Mutating an antibody Fv against a bacterial SH3 domain-containing protein

The target was a histone acetyltransferase Rv0428c-like SH3 domain-containing protein from Micrococcaceae, possibly just one domain of it. The site spanned a short helix near the N-terminus, the loop after it, and neighbouring strands and loops.

Target sequence: MLNIDDLRPGDRVVLRYRLDQPAPTGHGETLTDALGEIVTVTETSVSVQTRREVVTVKRSRITHAKRVPPPPPRRARRPQQQ

Starting Fv: VH: EVQLVQSGAEVKKPGESLKISCKGSGYTFTKYWIGWVRQMPGKGLEWMGDINPKSSNIYYSEKFKVQVTISADKSISTAYLQWSSLKASDTAMYYCARVHRGGPMYLDYWGQGTLVTVSS VL: DIVMTQTPLSLSVTPGQPASISCRSSQSLSFSSVPSALHWYLQKPGQSPQLLIYEGSKRFEGVPDRFSGSGSGTDFTLKISRVEAEDVGVYYCMQGRRYPATFGQGTKVEIK

Structure prediction before any mutation:
């Protein structure tokens, strides 16, 4: 796993992290990924611009971090009836 | 008070080596990266690269990647910029600056600059 | 690389009059919940650069309130409400969204 302190704005990453679980018993951990570009890194959190949104993850919940290559170039798309 | 103090001006010949320094004080040195910025005579500012003194991880601008070496000695709160073989085109003012992390990257405190003159 | 374009490149101002400098980036520097990655520096004659405005609009310590930054996306502006003699120098914008960090070409401000 990457050292979180070495991440910089613009790094493309995948972050794997624990989701909050409201169940009192805590049965099983649910993990998910945020894939995208680092926007900010604070002392307590990392924010990643994914395809759809900026996802902010507490550093304490991150289980894995990996730099990833840029996505393949996309063909121009016809605009959706904006 | 945050200060970055650079080594003094240098006059060198082509082919000579050089290592200039930047000493930080007034803050916890390992909590911030140190960046290097070049300013050629009469020109603007160019980011050269930066270093995390805690991990020794270094990022170079592609333009400078093979031309200079950035390093740090955290035990004496000092960052370095060095050339193995200077060229006349290396004549410039070189600044170090503290890199603020915790949001968008920016350079908050700057050294006074080190003028490097390379002439035959 | 993100290209930063400043206009004008030179500005001559009567003391006490306002000044305005524009900076345009080739990619957006703004996000909805995160500060803008656009910063302004002043390099006074014979001095090192100094931070004036960070994160689009925040004044750094000791910077007079006659300096203000605004803008979002790809278009940002530095304004000096009343230019003083000590404000002469070269003003640079800089982006910190992606490495390599990049600067605008600079705007030289002179008194006339």
């Amino acid at each position: 796993m990457l050292n979180i302190d070495d991440l910089r704005p613009g790094d493309r990453v995948v972050l794997r992290y624990r989701l909050d679980q409201p169940a009192p018993t805590g049965h099983g951990e649910t993990l998910t990924d945020a894939l995208g570009e680092i926007v900010t890194v604070t002392e307590t959190s990392v924010s990643v611009q994914t395809r759809r949104e900026v996802v902010t993850v507490k550093r304490s919940r991150i289980t894995h971090a990996k730099r990833v290559p840029p996505p393949p170039p996309r063909r121009a798309r016809r605009p959706q009836q904006q | 008070e945050v200060q970055l103090v650079q080594s003094g001006a240098e006059v060198k010949k082509p082919g000579e080596s050089l290592k200039i320094s930047c000493k930080g004080s007034g803050y916890t040195f390992t909590k911030y990266w140190i960046g290097w910025v070049r300013q050629m005579p009469g020109k603007g500012l160019e980011w050269m690269g930066d270093i995390n003194p805690k991990s020794s991880n270094i990022y170079y601008s592609e333009k400078f990647k093979v031309q200079v070496t950035i390093s740090a000695d955290k035990s004496i709160s000092t960052a370095y910029l060095q050339w193995s073989s200077l060229k006349a085109s290396d004549t410039a003012m070189y600044y170090c600056a503290r890199v603020h992390r915790g949001g968008p990257m920016y350079l908050d405190y700057w050294g006074q600059g080190t003028l490097v003159t390379v002439s035959s | 690389d993100i290209v930063m374009t400043q206009t004008p490149l030179s500005l001559s101002v009567t003391p006490g009059q306002p000044a305005s400098i524009s900076c345009r980036s080739s990619q957006s520097l703004s996000f909805s919940s995160v500060p803008s990655a656009l910063h302004w520096y002043l390099q006074k004659p014979g001095q090192s650069p100094q931070l004036l405005i960070y994160e689009g609009s925040k004044r750094f310590e000791g910077v007079p309130d006659r300096f203000s930054g605004s803008g979002s996306g790809t278009d940002f502006t530095l304004k000096i409400s009343r230019v003083e003699a000590e404000d002469v120098g070269v003003y640079y914008c800089m982006q910190g969204r992606r490495y390599p960090a990049t600067f605008g070409q600079g705007t030289k401000v002179e008194i006339k």

Antibody residues are marked HC (heavy chain) or LC (light chain), and unmarked residues belong to the target. Numbering runs sequentially along each chain. All structures and outcomes here were predicted rather than measured, so real binding may differ.

At the start, HC Asp50 formed a salt bridge with Arg8, which also lay against HC Trp33 and HC Tyr59. HC Asn52 and HC Ser55 hydrogen-bonded to Asp6, and HC Arg101 to the backbone of Asp5. LC Tyr99 rested against Arg8 and Pro9, LC Arg97 and LC Arg98 paired with Glu37, and LC Phe31 and LC Val34 covered the strand at Val39 and Thr40. Each mutant was made from, and compared with, the best design so far, called the baseline.

1. With isoleucine in place of HC Ser55 and alanine in place of HC Pro104, the modelled interface deteriorated. The serine, in CDR-H2, had hydrogen-bonded to Asp6, while the proline, in CDR-H3, only grazed Thr40. Isoleucine has no hydroxyl to offer a carboxylate, a plausible cost. However, the mutant could not be placed reliably on the target, and neither mutation could be blamed alone.

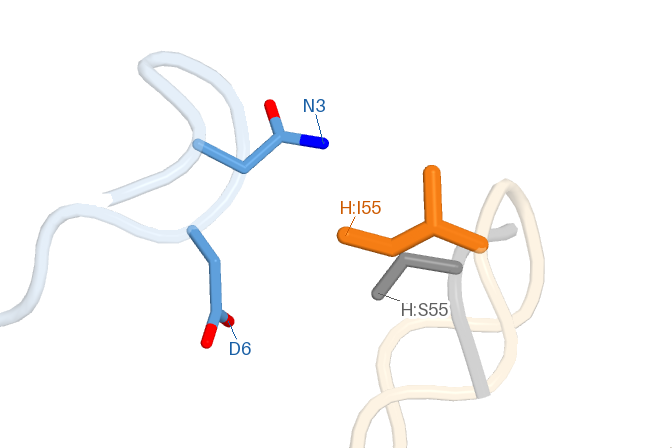
Isoleucine in place of HC Ser55 near Asn3 and Asp6, with the old side chain gray, the new one orange and target residues blue. Dashes in these pictures mark polar contacts in a single prediction; the text goes by what most predictions agree on, which may be fewer bonds.

2. Glutamine in place of HC Lys54, together with leucine in place of LC Arg97, underperformed in silico. The CDR-H2 lysine had scarcely reached Asp5, whereas the CDR-L3 arginine had formed a salt bridge with Glu37. Losing that charge pair seemed the likelier cause, though the mutations were not separated and the new binding geometry was uncertain.

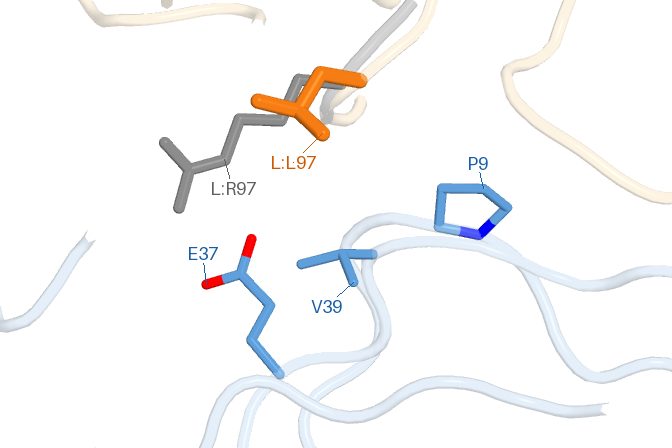
Leucine in place of LC Arg97, with Pro9, Glu37 and Val39.

3. Aspartate in place of HC Gly102 left predicted binding about the same. The CDR-H3 glycine had brushed Val41 and Thr42. Aspartate lay against Thr42 and Glu43 and hydrogen-bonded to the Glu43 backbone, while new bonds joined HC Gly103 to Val41 and HC Asn57 to Asp6. It also put a negative charge beside that of Glu43, which may have cancelled those gains. The mutation was not kept.

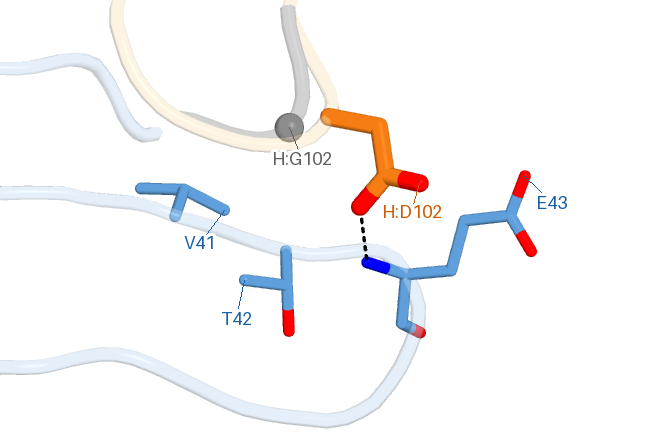
Aspartate in place of HC Gly102, with Val41, Thr42 and Glu43.

4. A mutant with threonine in place of HC Ser55 and alanine in place of LC Ser36 was predicted to bind more tightly, and became the baseline. Threonine kept the hydrogen bond to Asp6 and, being a methyl group larger, also fitted against that residue. Nearby, HC Asn52 gained a bond to the Asp5 backbone, although LC Arg98 lost contact with Gly10. LC position 36, in CDR-L1, made no consistent contact before or after, so threonine was the more plausible contributor, though it was not tested alone.

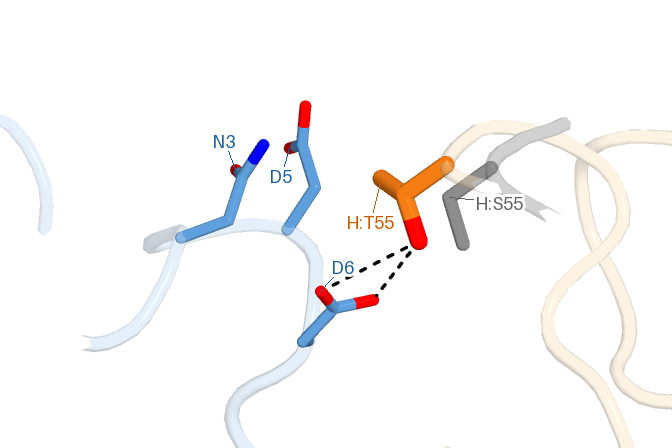
Threonine in place of HC Ser55, with Asn3, Asp5 and Asp6.

5. Glutamate in place of HC Asp50 and glutamine in place of HC Tyr59, both in CDR-H2, made the Fv less likely to bind, by the model. The salt bridge to Arg8 survived with the longer acid. The tyrosine, however, had leaned on Arg8 and Asp11 and hydrogen-bonded to Asp11 and Arg67, and glutamine held none of these contacts. The missing ring, the longer acid or both could have been responsible.

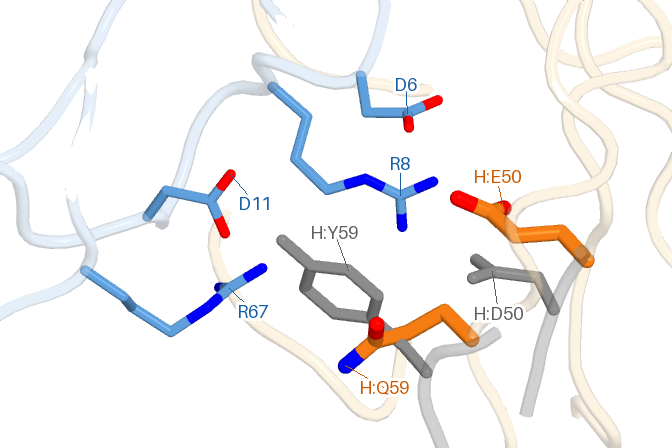
Glutamine in place of HC Tyr59 and glutamate in place of HC Asp50, with Asp6, Arg8, Asp11 and Arg67.

6. With threonine in place of HC Ile58, the modelled interface improved greatly, and this mutant became the baseline. The isoleucine had made no lasting contact, and threonine itself only skimmed Arg8. Its neighbour HC Asn57, however, now hydrogen-bonded to Arg8 through both backbone and side chain. LC Arg98 regained Gly10, while HC Tyr59 let go of Asp11. The smaller, polar residue probably acted indirectly, letting CDR-H2 settle more closely around Arg8.

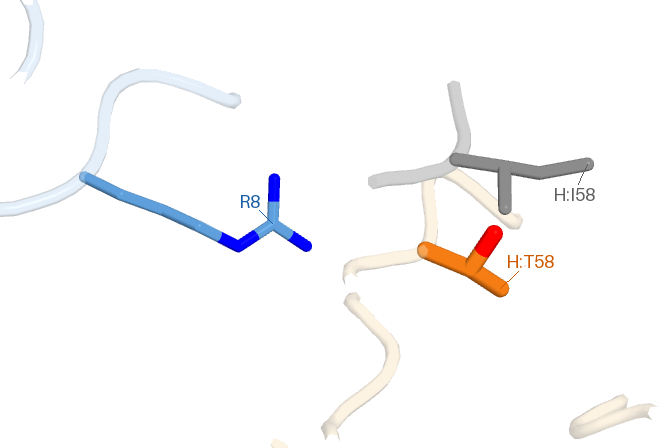
Threonine in place of HC Ile58, with Arg8.

7. Histidine in place of HC Gly103 gave a mutant predicted to bind far more weakly. The CDR-H3 glycine had lightly touched Thr40. Histidine made a main-chain hydrogen bond with Val41, but the Fv shifted on the target, losing the HC Asn57 backbone bond to Arg8 and the contacts of LC Val34 with Val39 and LC Arg98 with Gly10. A bulky residue apparently fitted here only at the expense of the wider interface.

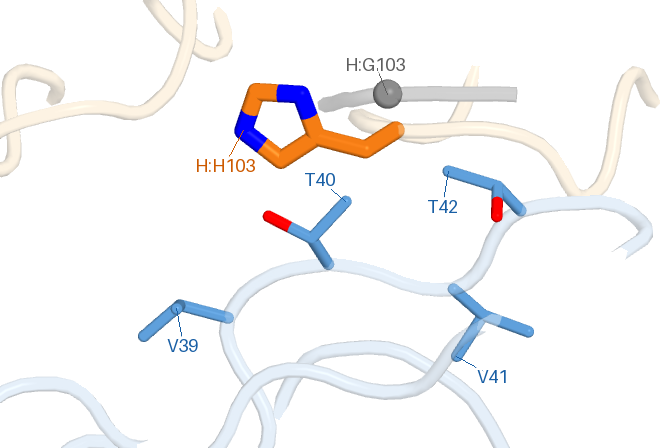
Histidine in place of HC Gly103, with Val39, Thr40, Val41 and Thr42.

8. Restoring isoleucine in place of HC Thr58, along with phenylalanine in place of LC Tyr99, made the modelled interface deteriorate. HC Asn57 lost its hydrogen bonds to Arg8, consistent with their depending on the neighbouring position. In CDR-L3, phenylalanine stayed against Arg8 but lost the contact and main-chain bond with Pro9, and HC Arg101 lost a bond to the Leu7 backbone. The reversion could account for the decline, leaving the effect of phenylalanine unresolved.

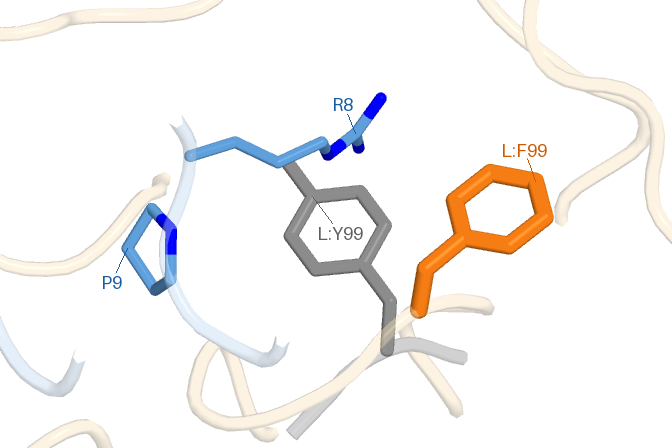
Phenylalanine in place of LC Tyr99, with Arg8 and Pro9.

9. Glutamine in place of HC Asp50, combined with histidine in place of HC Gly103, underperformed severely in silico. No dependable arrangement of the complex emerged. A neutral amide cannot reproduce the salt bridge to Arg8, but the histidine had already been very damaging alone, so the value of that charge could not be judged.

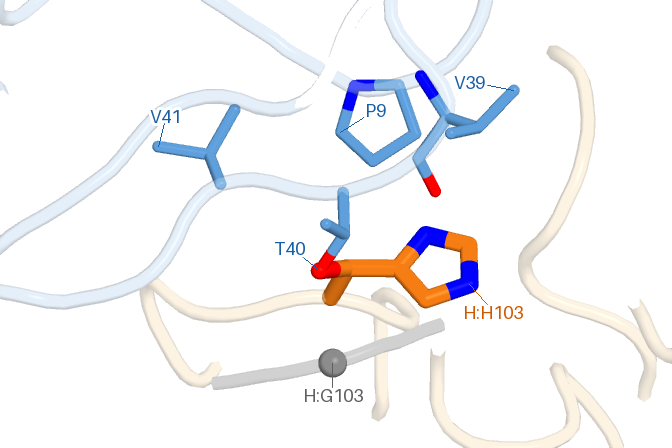
Histidine in place of HC Gly103, with Pro9, Val39, Thr40 and Val41.

10. With phenylalanine in place of LC Arg97 and tryptophan in place of LC Tyr99, the Fv was much less likely to bind, by the model. The arginine had paired with Glu37, and the tyrosine had lain across Arg8 and Pro9, sharing a main-chain bond with the latter. The mutant's position was too uncertain to assign new contacts. Lost charge pairing and crowding in CDR-L3 were both reasonable suspects.

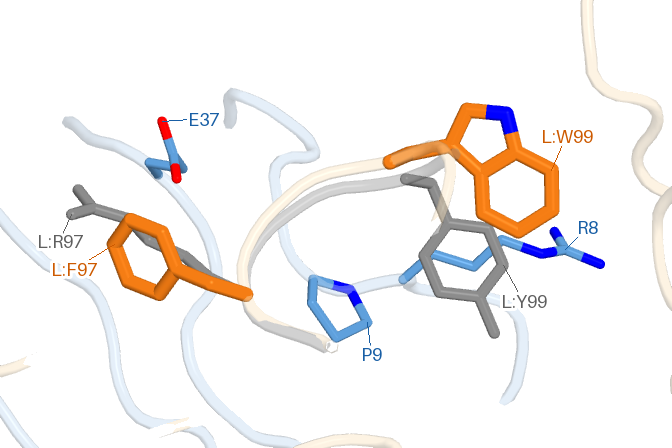
Phenylalanine in place of LC Arg97 and tryptophan in place of LC Tyr99, laid onto the earlier design's pose, with Arg8, Pro9 and Glu37.

11. Tyrosine in place of HC Trp33 outperformed the baseline in silico and was carried forward. The CDR-H1 tryptophan had rested against Asp6 and Arg8. Tyrosine kept the Arg8 contact and hydrogen-bonded to the Asp5 backbone, as HC Arg101 now did again, although a salt bridge between HC Lys54 and Asp5 was lost. A smaller ring tipped with a hydroxyl seemed to suit a spot offering both an arginine side chain and accessible main chain.

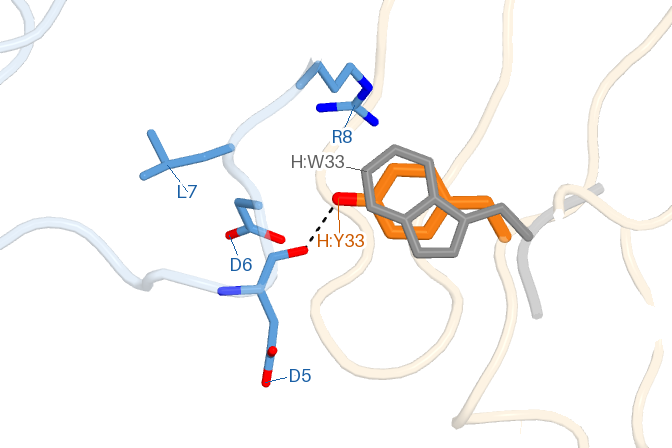
Tyrosine in place of HC Trp33, with Asp5, Asp6, Leu7 and Arg8.

12. Asparagine in place of HC Thr55 and glutamate in place of HC Arg101 caused the modelled interface to deteriorate sharply. The threonine had held Asp6, and the CDR-H3 arginine had hydrogen-bonded to the backbone at Asp5 and Leu7. Glutamate's side chain cannot donate such bonds and might be repelled by this acidic patch. That remained an inference, since the mutations came together and yielded no trustworthy complex.

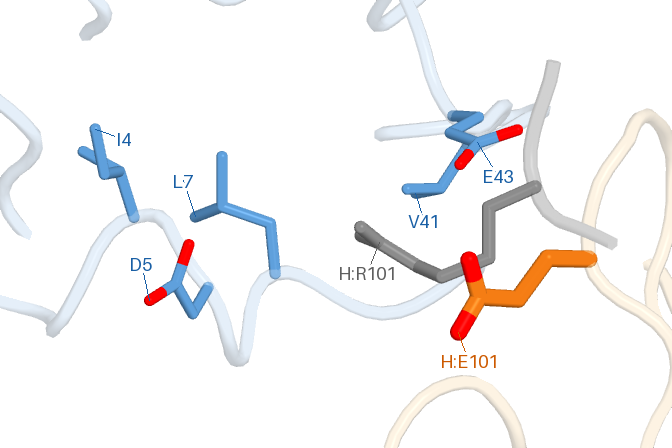
Glutamate in place of HC Arg101, with Ile4, Asp5, Leu7, Val41 and Glu43.

13. Serine in place of LC Phe31 made little difference in silico, and the baseline stood. The CDR-L1 ring had covered Val39, whereas serine made no persistent contact. This hydrophobic contact therefore appeared dispensable, perhaps because LC Val34 also lay against Val39.

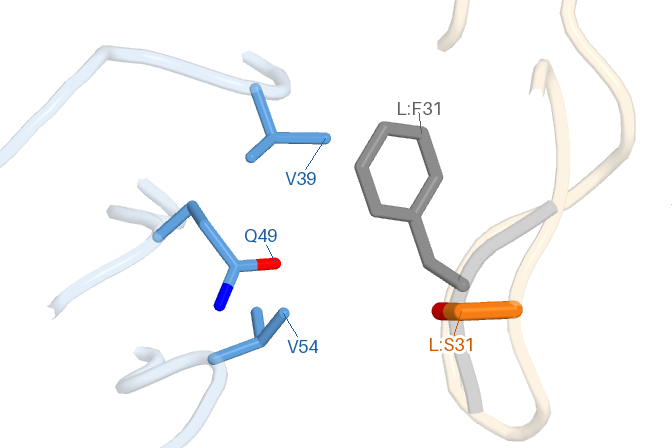
Serine in place of LC Phe31, with Val39, Gln49 and Val54.

14. With aspartate in place of HC Arg101, the Fv was predicted to bind more weakly. The bonds to the Asp5 and Leu7 backbone gave way to a main-chain bond with Glu43, which left the new carboxylate close to another negative charge. HC Lys54 recovered its salt bridge to Asp5, and LC Val34 moved from Val39 to Thr40. This single mutation suggested that the arginine mattered as a hydrogen-bond donor, as a positive charge, or as both.

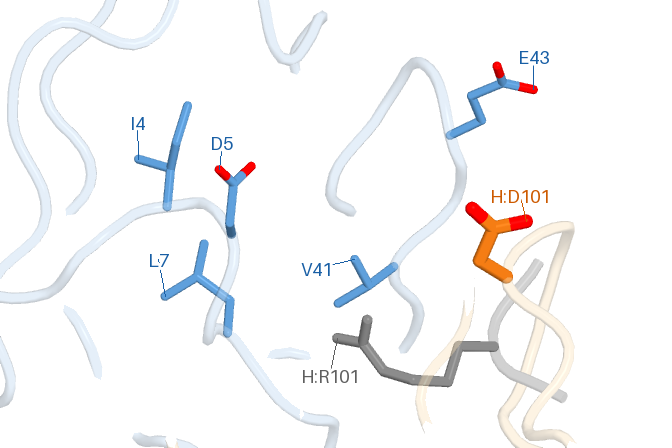
Aspartate in place of HC Arg101, with Ile4, Asp5, Leu7, Val41 and Glu43.

15. Glycine in place of both HC Arg101 and LC Tyr99 underperformed in silico. HC Gly101 lacked the bonds to Asp5 and Leu7 and merely brushed Val41, Thr42 and Glu43. LC Gly99 lost Arg8 and hardly reached Pro9. A new main-chain bond from LC Arg97 to Gly10 and a salt bridge from HC Lys54 to Asp5 evidently did not compensate, though the loss could not be divided between the mutations.

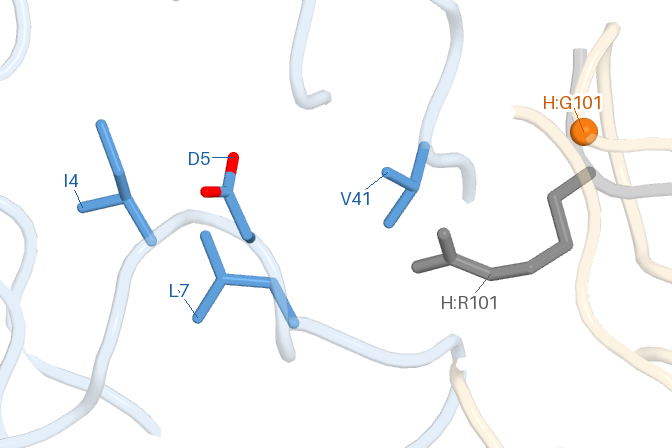
Glycine in place of HC Arg101, with Ile4, Asp5, Leu7 and Val41.

16. A mutant carrying glutamate in place of HC Asp50 and isoleucine in place of LC Val34 was far less likely to bind, by the model. Each position kept its partner, Arg8 and Val39 respectively. HC Asn57 gained a bond to Asp6, but HC Tyr33 came away from Arg8, HC Asn52 lost its bond to the Asp5 backbone, and HC Thr55 no longer nestled against Asp6. The longer acid may have disturbed this cluster, although a contribution from the larger CDR-L1 residue could not be excluded.

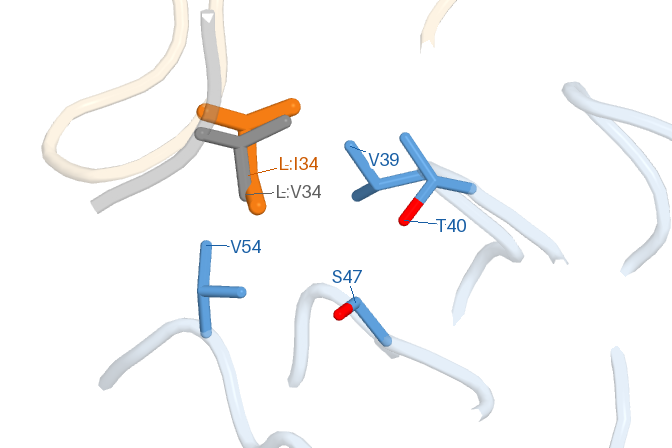
Isoleucine in place of LC Val34, with Val39, Thr40, Ser47 and Val54.

17. Alanine in place of HC Thr58 left the modelled interface essentially unchanged, and threonine was retained. Both residues made only glancing contact with Arg8. The hydroxyl thus seemed unnecessary, and the earlier gain at this position more likely came from removing the bulky isoleucine.

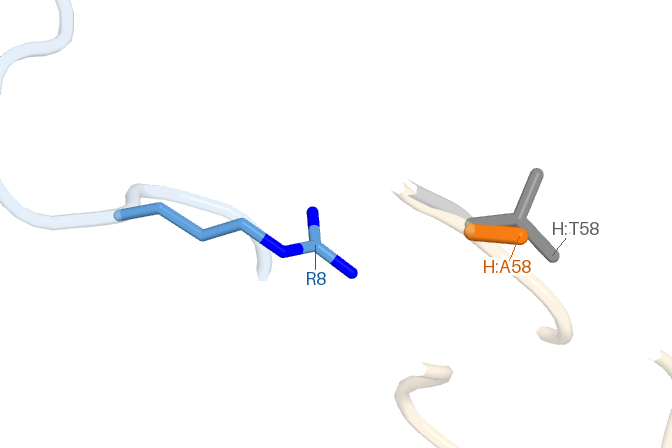
Alanine in place of HC Thr58, with Arg8.

The best design overall was mutant 11, which far outperformed the starting Fv in silico. It carried tyrosine in place of HC Trp33, threonine in place of both HC Ser55 and HC Ile58, and alanine in place of LC Ser36, and its interface was predicted with confidence.

Final Fv: VH: EVQLVQSGAEVKKPGESLKISCKGSGYTFTKYYIGWVRQMPGKGLEWMGDINPKTSNTYYSEKFKVQVTISADKSISTAYLQWSSLKASDTAMYYCARVHRGGPMYLDYWGQGTLVTVSS VL: DIVMTQTPLSLSVTPGQPASISCRSSQSLSFSSVPAALHWYLQKPGQSPQLLIYEGSKRFEGVPDRFSGSGSGTDFTLKISRVEAEDVGVYYCMQGRRYPATFGQGTKVEIK

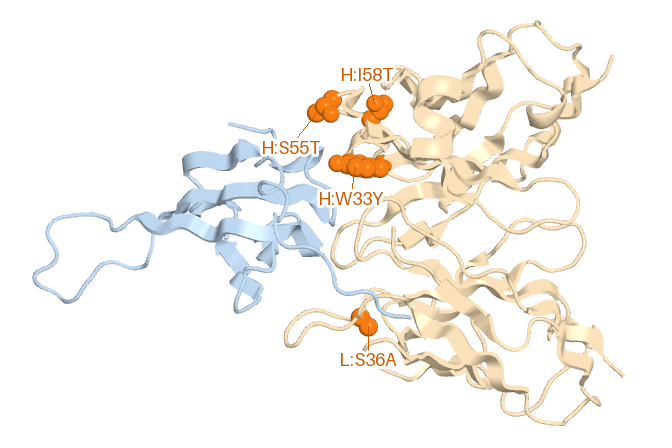
The whole final complex, with the target pale blue, the binder pale orange and side chains that differ from the start as orange spheres.

The predictions favored a binder built around the target's stretch from Asp5 to Pro9, with Arg8 at its centre. That arginine was met by a short acid at HC Asp50, tyrosine rings at HC 33, HC 59 and LC 99, and hydrogen bonds from HC Asn57. At HC 58, threonine or alanine served better than isoleucine. The acidic helix was best matched by hydrogen-bond donors: HC Asn52 and HC Thr55 for Asp6, HC Tyr33 for the Asp5 backbone, and HC Arg101 for the backbone of Asp5 and Leu7. Around this core, LC Arg98 paired with Glu37 and HC Lys31 with Glu43, while LC Val34 covered Val39 beside the dispensable ring of LC Phe31.

The clearest things to avoid, by the model, were bulk at HC 103 or HC 58 and an acid at HC 101. Altering HC Asp50, removing the hydroxyl at HC 55, and replacing HC Tyr59, LC Arg97 or LC Tyr99 were also disfavored, though only tested alongside other mutations. Extra contacts towards Val41 and Glu43 brought no predicted benefit, and the favored designs were those that refined the fit around Asp5, Asp6 and Arg8.